Target, the CRISPR-associated endoribonuclease Cas2 from Actinomycetota: MSLDDVRRYLIAYDVSDDVRRTRVAKKLESYGDRVQYSVFVVDARPAKILRLRAELTDMINQGTDSILFCDLGTLRERASRSLDVIGQGRPITGHGPAIL

Starting binder, a nanobody (VHH): QVQLVESGGGMVQPGGSLRLSCAASGFTVGSSFMSWVRRAPGKGPEWVSTILQILNVINYADSVKGRFTISRDNAKNTLYLQMNSLKPEDTALYYCAAIPPGEHGFHWGQGTQVTVSS

Predicted structure:
Amino acid sequence: MSLDDVRRYLIAYDVSDDVRRTRVAKKLESYGDRVQYSVFVVDARPAKILRLRAELTDMINQGTDSILFCDLGTLRERASRSLDVIGQGRPITGHGPAIL
Amino acid sequence: QVQLVESGGGMVQPGGSLRLSCAASGFTVGSSFMSWVRRAPGKGPEWVSTILQILNVINYADSVKGRFTISRDNAKNTLYLQMNSLKPEDTALYYCAAIPPGEHGFHWGQGTQVTVSS
Repeated sequence: MSLDDVRRYLIAYDVSDDVRRTRVAKKLESYGDRVQYSVFVVDARPAKILRLRAELTDMINQGTDSILFCDLGTLRERASRSLDVIGQGRPITGHGPAIL
Repeated sequence: QVQLVESGGGMVQPGGSLRLSCAASGFTVGSSFMSWVRRAPGKGPEWVSTILQILNVINYADSVKGRFTISRDNAKNTLYLQMNSLKPEDTALYYCAAIPPGEHGFHWGQGTQVTVSS
């Protein structure tokens, strides 16, 4: 199933330039939800995450900036664990808003 | 003001175990994005494990799943990485990395060396 391929990523970044940092944040907002100032959750199939990775690479200065991609596994795996996670926190959906 | 100090590295034979510590000051480990990242000789940084309480996240890179365990001790404000069944490919400088709530970038420690060889 195509939904079985969707994976959840935490993406954390350290971008020193204010303009580049704003562009990175806006790009990430188009893919997922902010959970801290510089930390996002993105649910995407591998092809889409590769595209995001390429787009972010084009936006940053690789000599000064860093982006960390933390692969949290497929949503099917996380859905089986969602009863342990769901509480007062953010929606666990590929399309729902999360605000911090 | 923010400091991260890693310790617990050393030389160990394949199959051995080590426990890394990351003592934090200037912020609270339990409320922060916390990760272990390693850099092998001649290679770029590689994500190893992350803990983030607000999302109930504890997860690992595929290469270390089942062998490594991330944990924290809030009373000591310290992050840990228990490493079991170590392999030569785990040889690297291991860094603790943090993004406290309300901050925009990573804070890094100086790293602790892990060497796995016979």

The site is a largely hydrophobic face formed by target strand residues Leu10, Ala12, Val35, Val39, Leu68, Cys70 and Leu72, together with the more polar Asp14, Arg21, Gln36, Tyr37 and Ser38. The starting binder covers it with Phe33 in CDR1, framework Trp47, Leu55, Val57 and Asn59 in CDR2, and Ile99, His104 and Phe106 in CDR3. Numbering is sequential along each chain and follows no antibody scheme. All structures and binding effects described here are computed, not measured.

The Thr50Val/Gly102Asp mutant is predicted to be advantageous and becomes the current lead. In CDR2, Thr50 only grazes target Leu10 and Cys70, whereas Val50 rests against Cys70; exchanging a hydroxyl for a methyl plausibly suits this nonpolar patch. CDR3 position 102 stays marginal to target Tyr37, and binder Val57 loses target Leu10. Neither mutation can be credited alone.

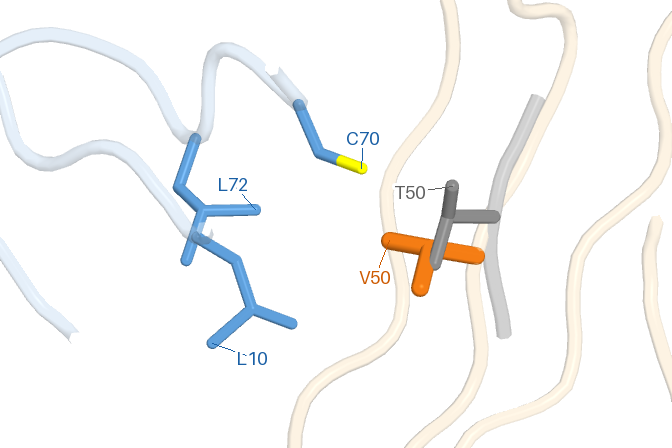
Thr50Val, with the old side chain in gray, the new one in orange, and target Leu10, Cys70 and Leu72 in blue. The close-ups each come from a single predicted structure, whose polar contacts are dashed; the text follows the consensus of the predictions, so the two can differ.

Ser31Thr, in CDR1, is predicted to be tolerated, without a gain that would change the lead. Serine brushes target Gln36 and threonine has no lasting contact, so this touch appears dispensable.

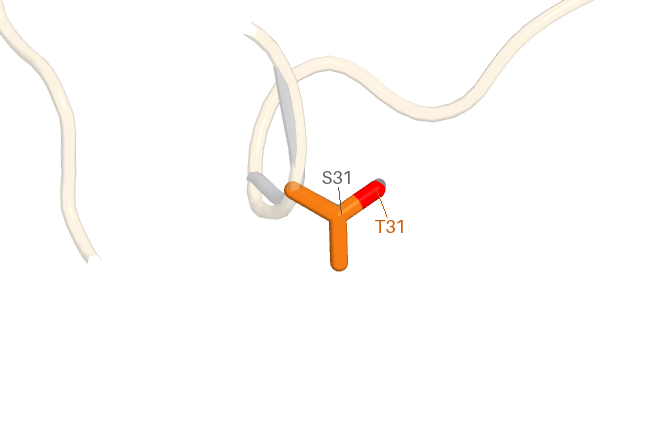
Ser31Thr, with the old binder laid onto the new pose and no target residue near enough to draw.

With Leu52Ile, predicted affinity is lower, and leucine stays. This CDR2 leucine lies against target Leu10, while isoleucine only skims Leu10, Val35 and Gln36. As the two are isomers, shape is the likely cause: branching nearer the backbone may leave less bulk at the target surface.

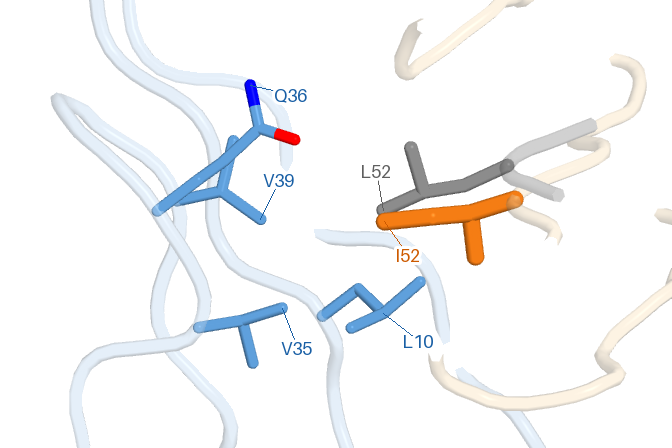
Leu52Ile beside target Leu10, Val35, Gln36 and Val39.

Asn59Glu/Pro100Ala is computed to be neutral and is not carried forward. In CDR2, Glu59 still touches target Leu72 but trades a hydrogen bond to its backbone for salt bridges with target Arg78 and Arg81, changes that may cancel. In CDR3, alanine preserves proline's backbone hydrogen bond to target Gln36.

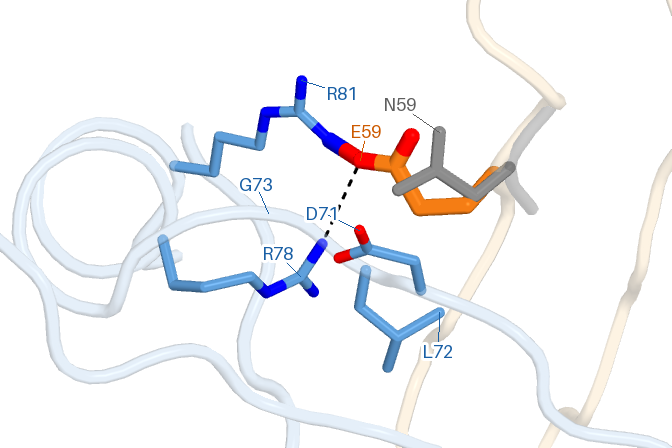
Asn59Glu with target Asp71, Leu72, Gly73, Arg78 and Arg81.

Leu52Ala/Pro101Glu is predicted to be harmful and is set aside. Ala52 loses leucine's contact with target Leu10, while CDR3 position 101 remains at the fringe of target Gln36 and Tyr37. Binder His104 also loses its backbone hydrogen bond to target Ser38. Reduced nonpolar contact at 52 is a plausible cause, though Glu101 may contribute.

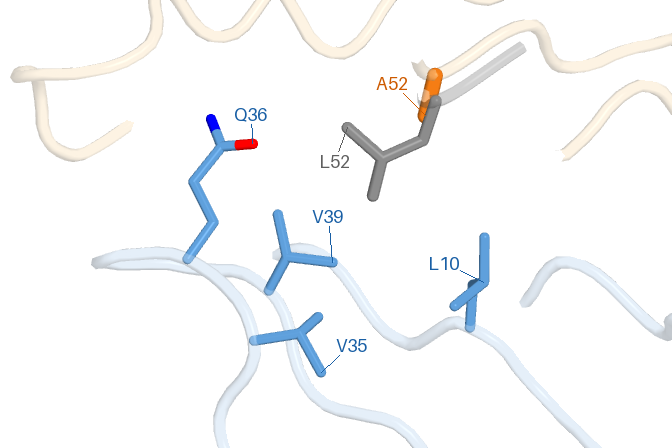
Leu52Ala facing target Leu10, Val35, Gln36 and Val39.

Predicted affinity is higher for Asn56Lys/Phe106Met, which becomes the current lead. Neither residue at CDR2 position 56 holds a stable target contact. In CDR3, Met106 keeps phenylalanine's contacts with target Ala12, Tyr13 and Asp14, but lacks the one with Leu68 and the backbone hydrogen bond to Asp14. The binder also moves on the target. These contacts do not explain the gain.

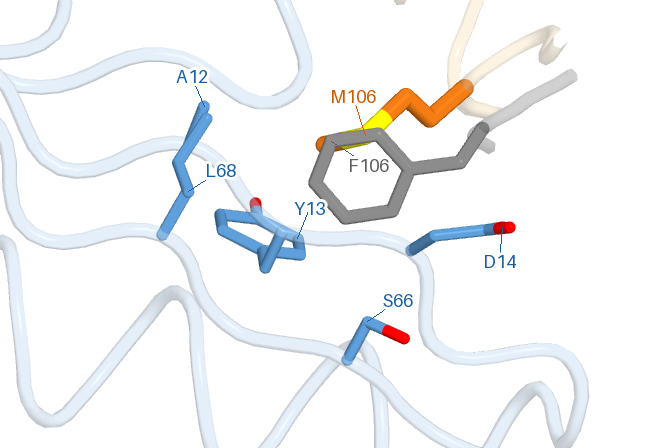
Phe106Met among target Ala12, Tyr13, Asp14, Ser66 and Leu68.

Pro101Trp is computed to be unfavorable, so proline is retained. Despite its size, tryptophan makes the same glancing contacts with target Gln36 and Tyr37. The binder repositions, and its Phe33 gains a backbone hydrogen bond to target Gln36. The cost is not evident from the contacts and may reflect losing proline's restraint on CDR3.

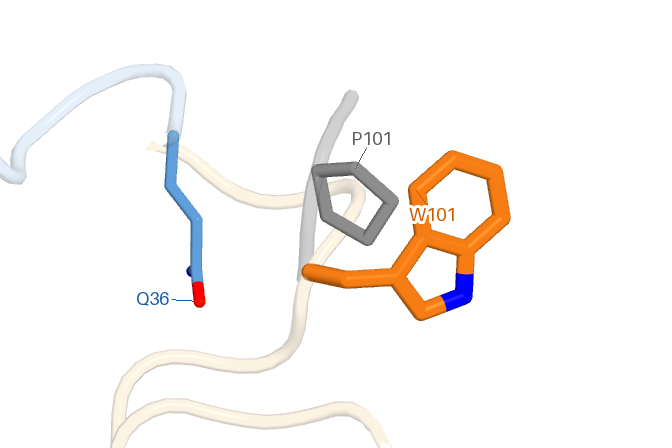
Pro101Trp near target Gln36.

Phe33Ile/Pro100Leu is predicted to be severely damaging and is dropped. Phe33 spans target Ala12, Val39, Leu68 and Cys70, whereas isoleucine reaches only Leu10 and Val39. Leu100 keeps the backbone bond to target Gln36. In the altered pose, despite some new CDR3 contacts, binder Val37 and Leu55 lose target Leu68 and Val35, respectively, and binder Lys65 approaches the like-charged target Arg7. Loss of the broad ring probably matters, although it is not tested alone.

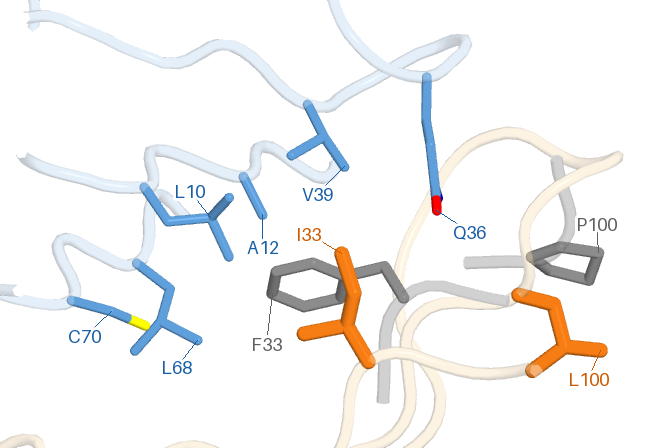
Phe33Ile/Pro100Leu with target Leu10, Ala12, Gln36, Val39, Leu68 and Cys70.

Asp102Asn is predicted to be harmless but no improvement, leaving the lead unchanged. The pose moves, yet both side chains merely brush target Tyr37, suggesting that the negative charge here contributes little.

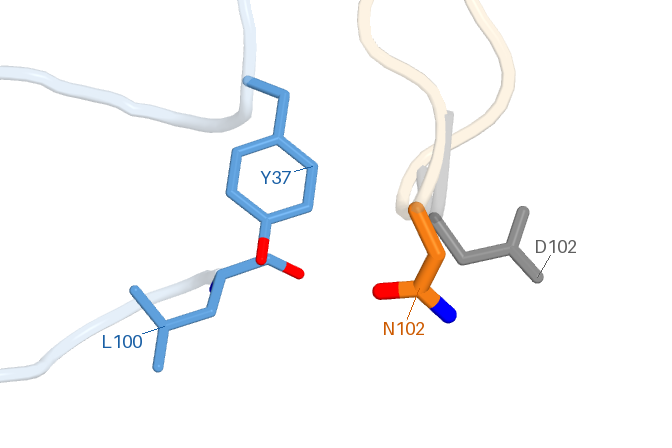
Asp102Asn near target Tyr37 and Leu100, with the old binder laid onto the new pose.

For Phe33Asn/Glu103Phe, predicted affinity is much lower, and the mutant is discarded. It cannot be placed reliably on the target, so its contacts are unknown. In the lead, CDR3 Glu103 hardly meets target Tyr37, while Phe33 covers the hydrophobic strands. A small polar amide is expected to replace that ring poorly, but either mutation could be responsible.

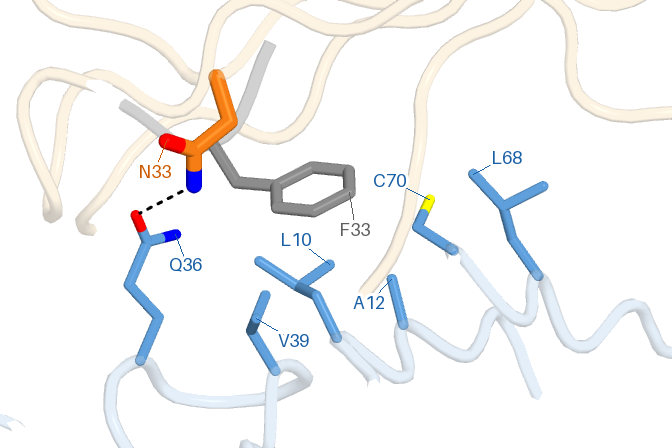
Phe33Asn with target Leu10, Ala12, Gln36, Val39, Leu68 and Cys70.

Val50Leu/His104Asp is computed to be strongly unfavorable and is not kept. Leu50 still meets target Cys70. Asp104, like histidine, lies against target Tyr37 and hydrogen-bonds to Ser38, and it adds a salt bridge to Arg21. However, the binder shifts, and its Phe33, Val37 and Trp47 lose target Cys70, Leu68 and Asp71, respectively. The new ion pair apparently cannot offset this disturbed packing.

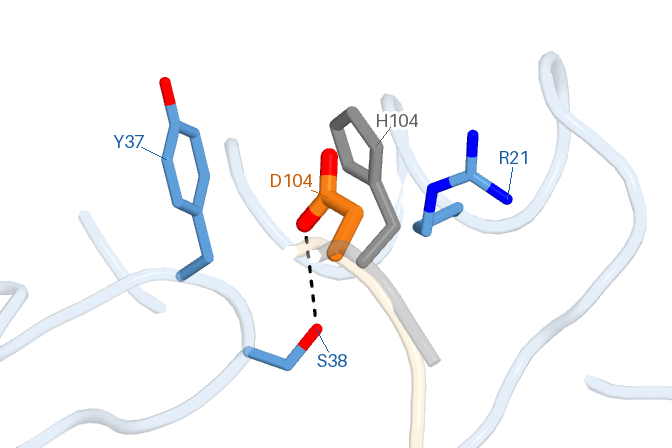
His104Asp beside target Arg21, Tyr37 and Ser38.

Asp102Ala/Met106Leu is predicted to be damaging, and the lead stands. Position 102 remains peripheral to target Tyr37, while Leu106 keeps target Asp14 but loses Ala12 and Tyr13. As the pose changes, the backbone hydrogen bond to target Ser38 passes from binder His104 to Gly105. Leucine may lack the reach of methionine or phenylalanine, though Ala102 could share the cost.

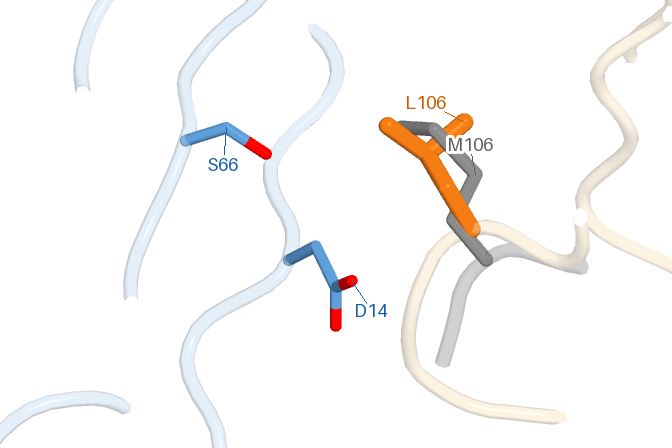
Met106Leu near target Asp14 and Ser66, with the old binder laid onto the new pose.

The Val57Phe/Gly105Tyr mutant is predicted to be very harmful and is rejected. Phe57 touches target Leu72 just as valine does. In CDR3, Gly105 scarcely meets target Asp14, whereas tyrosine extends to Ser16 and Arg21, and binder His104 also reaches that arginine. The added contacts do not account for the loss; the displaced pose suggests that one or both rings are hard to accommodate.

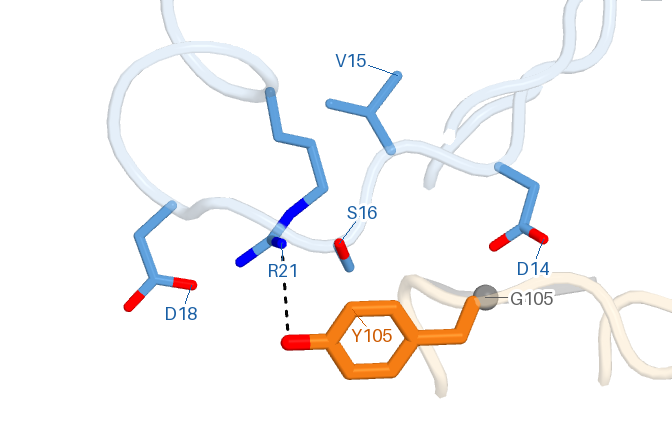
Gly105Tyr with target Asp14, Val15, Ser16, Asp18 and Arg21.

Leu52Tyr is computed to be favorable and joins the current lead. Where leucine engages only target Leu10, tyrosine lies across Leu10, Val35, Gln36 and Val39 and hydrogen-bonds to Gln36. The pose adjusts, bringing binder Ile54 against target Val35. A ring tipped with a hydroxyl seems well matched to a nonpolar patch bordered by an amide.

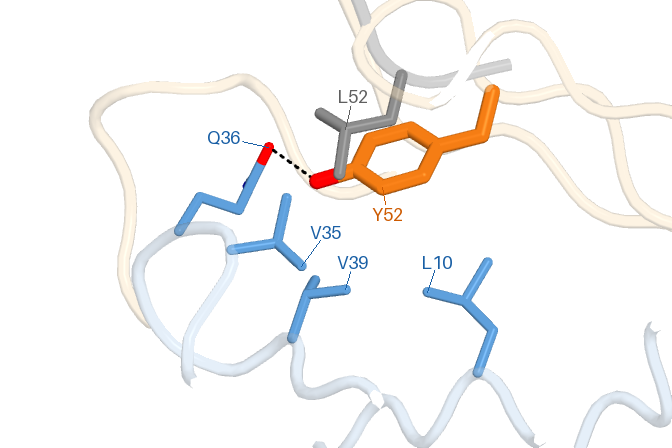
Leu52Tyr facing target Leu10, Val35, Gln36 and Val39.

With Tyr52Val/Lys56Asn, predicted affinity is far lower, so both lead residues stay. Val52 retains only target Leu10, giving up tyrosine's wider coverage and hydrogen bond, and Asn56 loses lysine's faint touch on target Leu100. Binder Ile99 and His104 gain contacts with target Gln36 and Arg21, respectively, without compensating. The other mutants at 52 point to tyrosine's removal as the likelier cause.

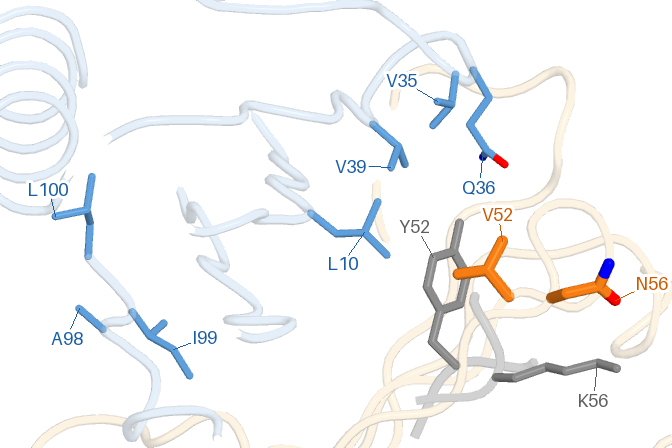
Tyr52Val/Lys56Asn with target residues including Leu10, Val35, Gln36, Val39 and Leu100.

Ser35Asp, in CDR1, is predicted to be highly damaging and is not adopted. Serine sits just within reach of target Leu68, and the mutant yields no dependable binding geometry. One possible reason is the cost of burying a carboxylate beside a hydrophobic surface.

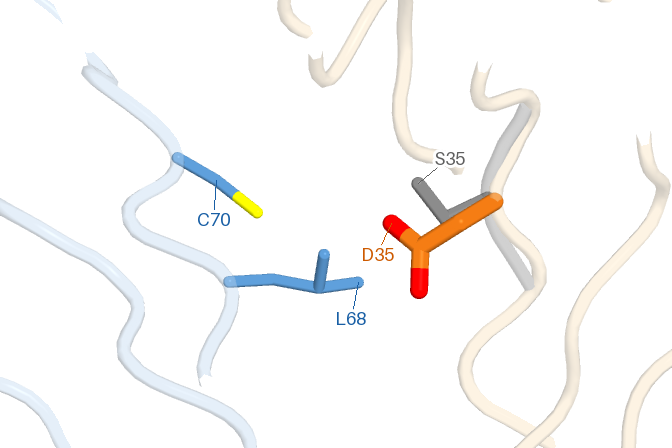
Ser35Asp near target Leu68 and Cys70, with the mutant laid onto the earlier design's pose.

Gly105Ala leaves predicted affinity about the same, and glycine is kept. Its fleeting contacts with target Asp14 and Ser38 disappear with alanine, so they seem to matter little, and the loop appears to have room for a methyl group.

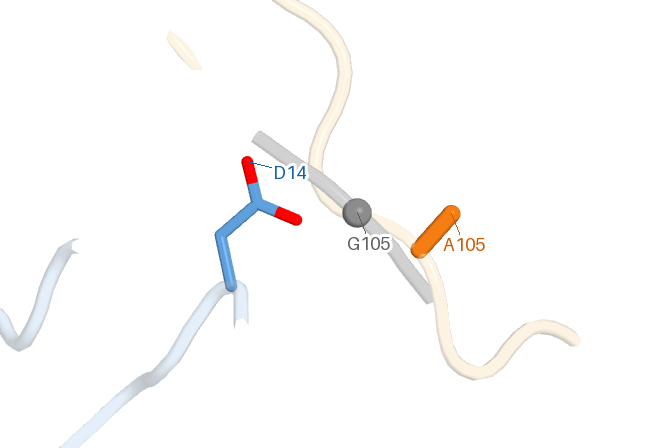
Gly105Ala near target Asp14.

Val50Leu on its own is computed to be unfavorable, and valine remains. Both residues touch target Cys70, but with leucine the binder moves and its Phe33 loses Cys70, even as its Leu55 gains target Leu10. The same Phe33 contact is lost in Val50Leu/His104Asp, suggesting that the longer side chain crowds the ring away.

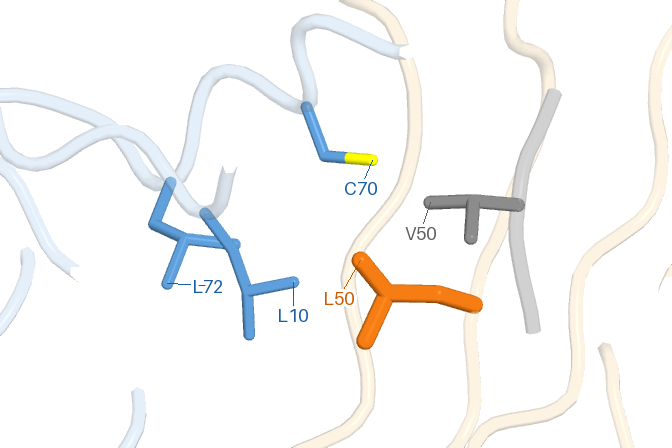
Val50Leu beside target Leu10, Cys70 and Leu72.

The best design overall carries Thr50Val/Leu52Tyr/Asn56Lys/Gly102Asp/Phe106Met: QVQLVESGGGMVQPGGSLRLSCAASGFTVGSSFMSWVRRAPGKGPEWVSVIYQILKVINYADSVKGRFTISRDNAKNTLYLQMNSLKPEDTALYYCAAIPPDEHGMHWGQGTQVTVSS

Its predicted affinity is much higher than that of the starting binder, and its interface is modelled with confidence. In this complex, binder Met106 also makes the target Leu68 contact and the Asp14 backbone hydrogen bond first seen with phenylalanine.

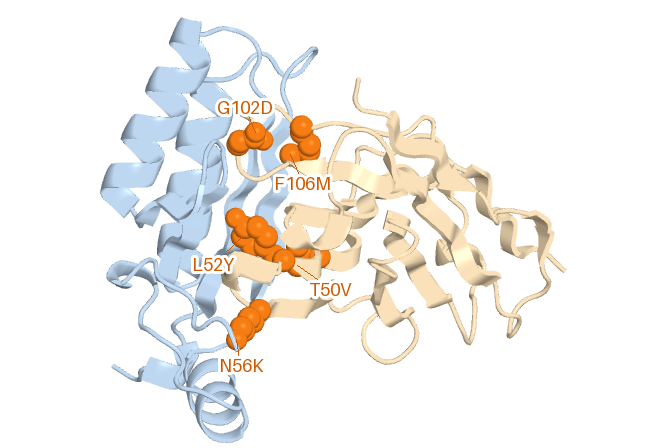
The final complex, with the target pale blue, the binder pale orange and side chains that differ from the start as orange spheres.

Against this target, the predictions favor broad, closely fitted coverage of the hydrophobic strands. In the binder, that means an aromatic Phe33, a compact nonpolar Val50, a Tyr52 that combines packing with a hydrogen bond to target Gln36, and probably a long hydrophobic side chain such as methionine at 106. Binder Val37, Trp47, Ile54, Leu55 and Val57 extend this surface. Hydrogen bonds link binder Asn59 to the backbone of target Asp71 and Leu72, and binder Pro100, His104 and Trp108 to target Gln36, Ser38 and Asp14, respectively.

Conservative changes at binder positions 31, 102 and 105 are predicted to be tolerated. The predictions disfavor leucine at 50, short or beta-branched residues at 52, aspartate at 35 and tryptophan in place of Pro101. On the evidence of paired mutations only, they also disfavor removing the ring at 33 and adding rings at 57 and 105. Neither mutant that adds salt bridges to target arginines improves predicted affinity, so fit to the nonpolar face appears to be the priority.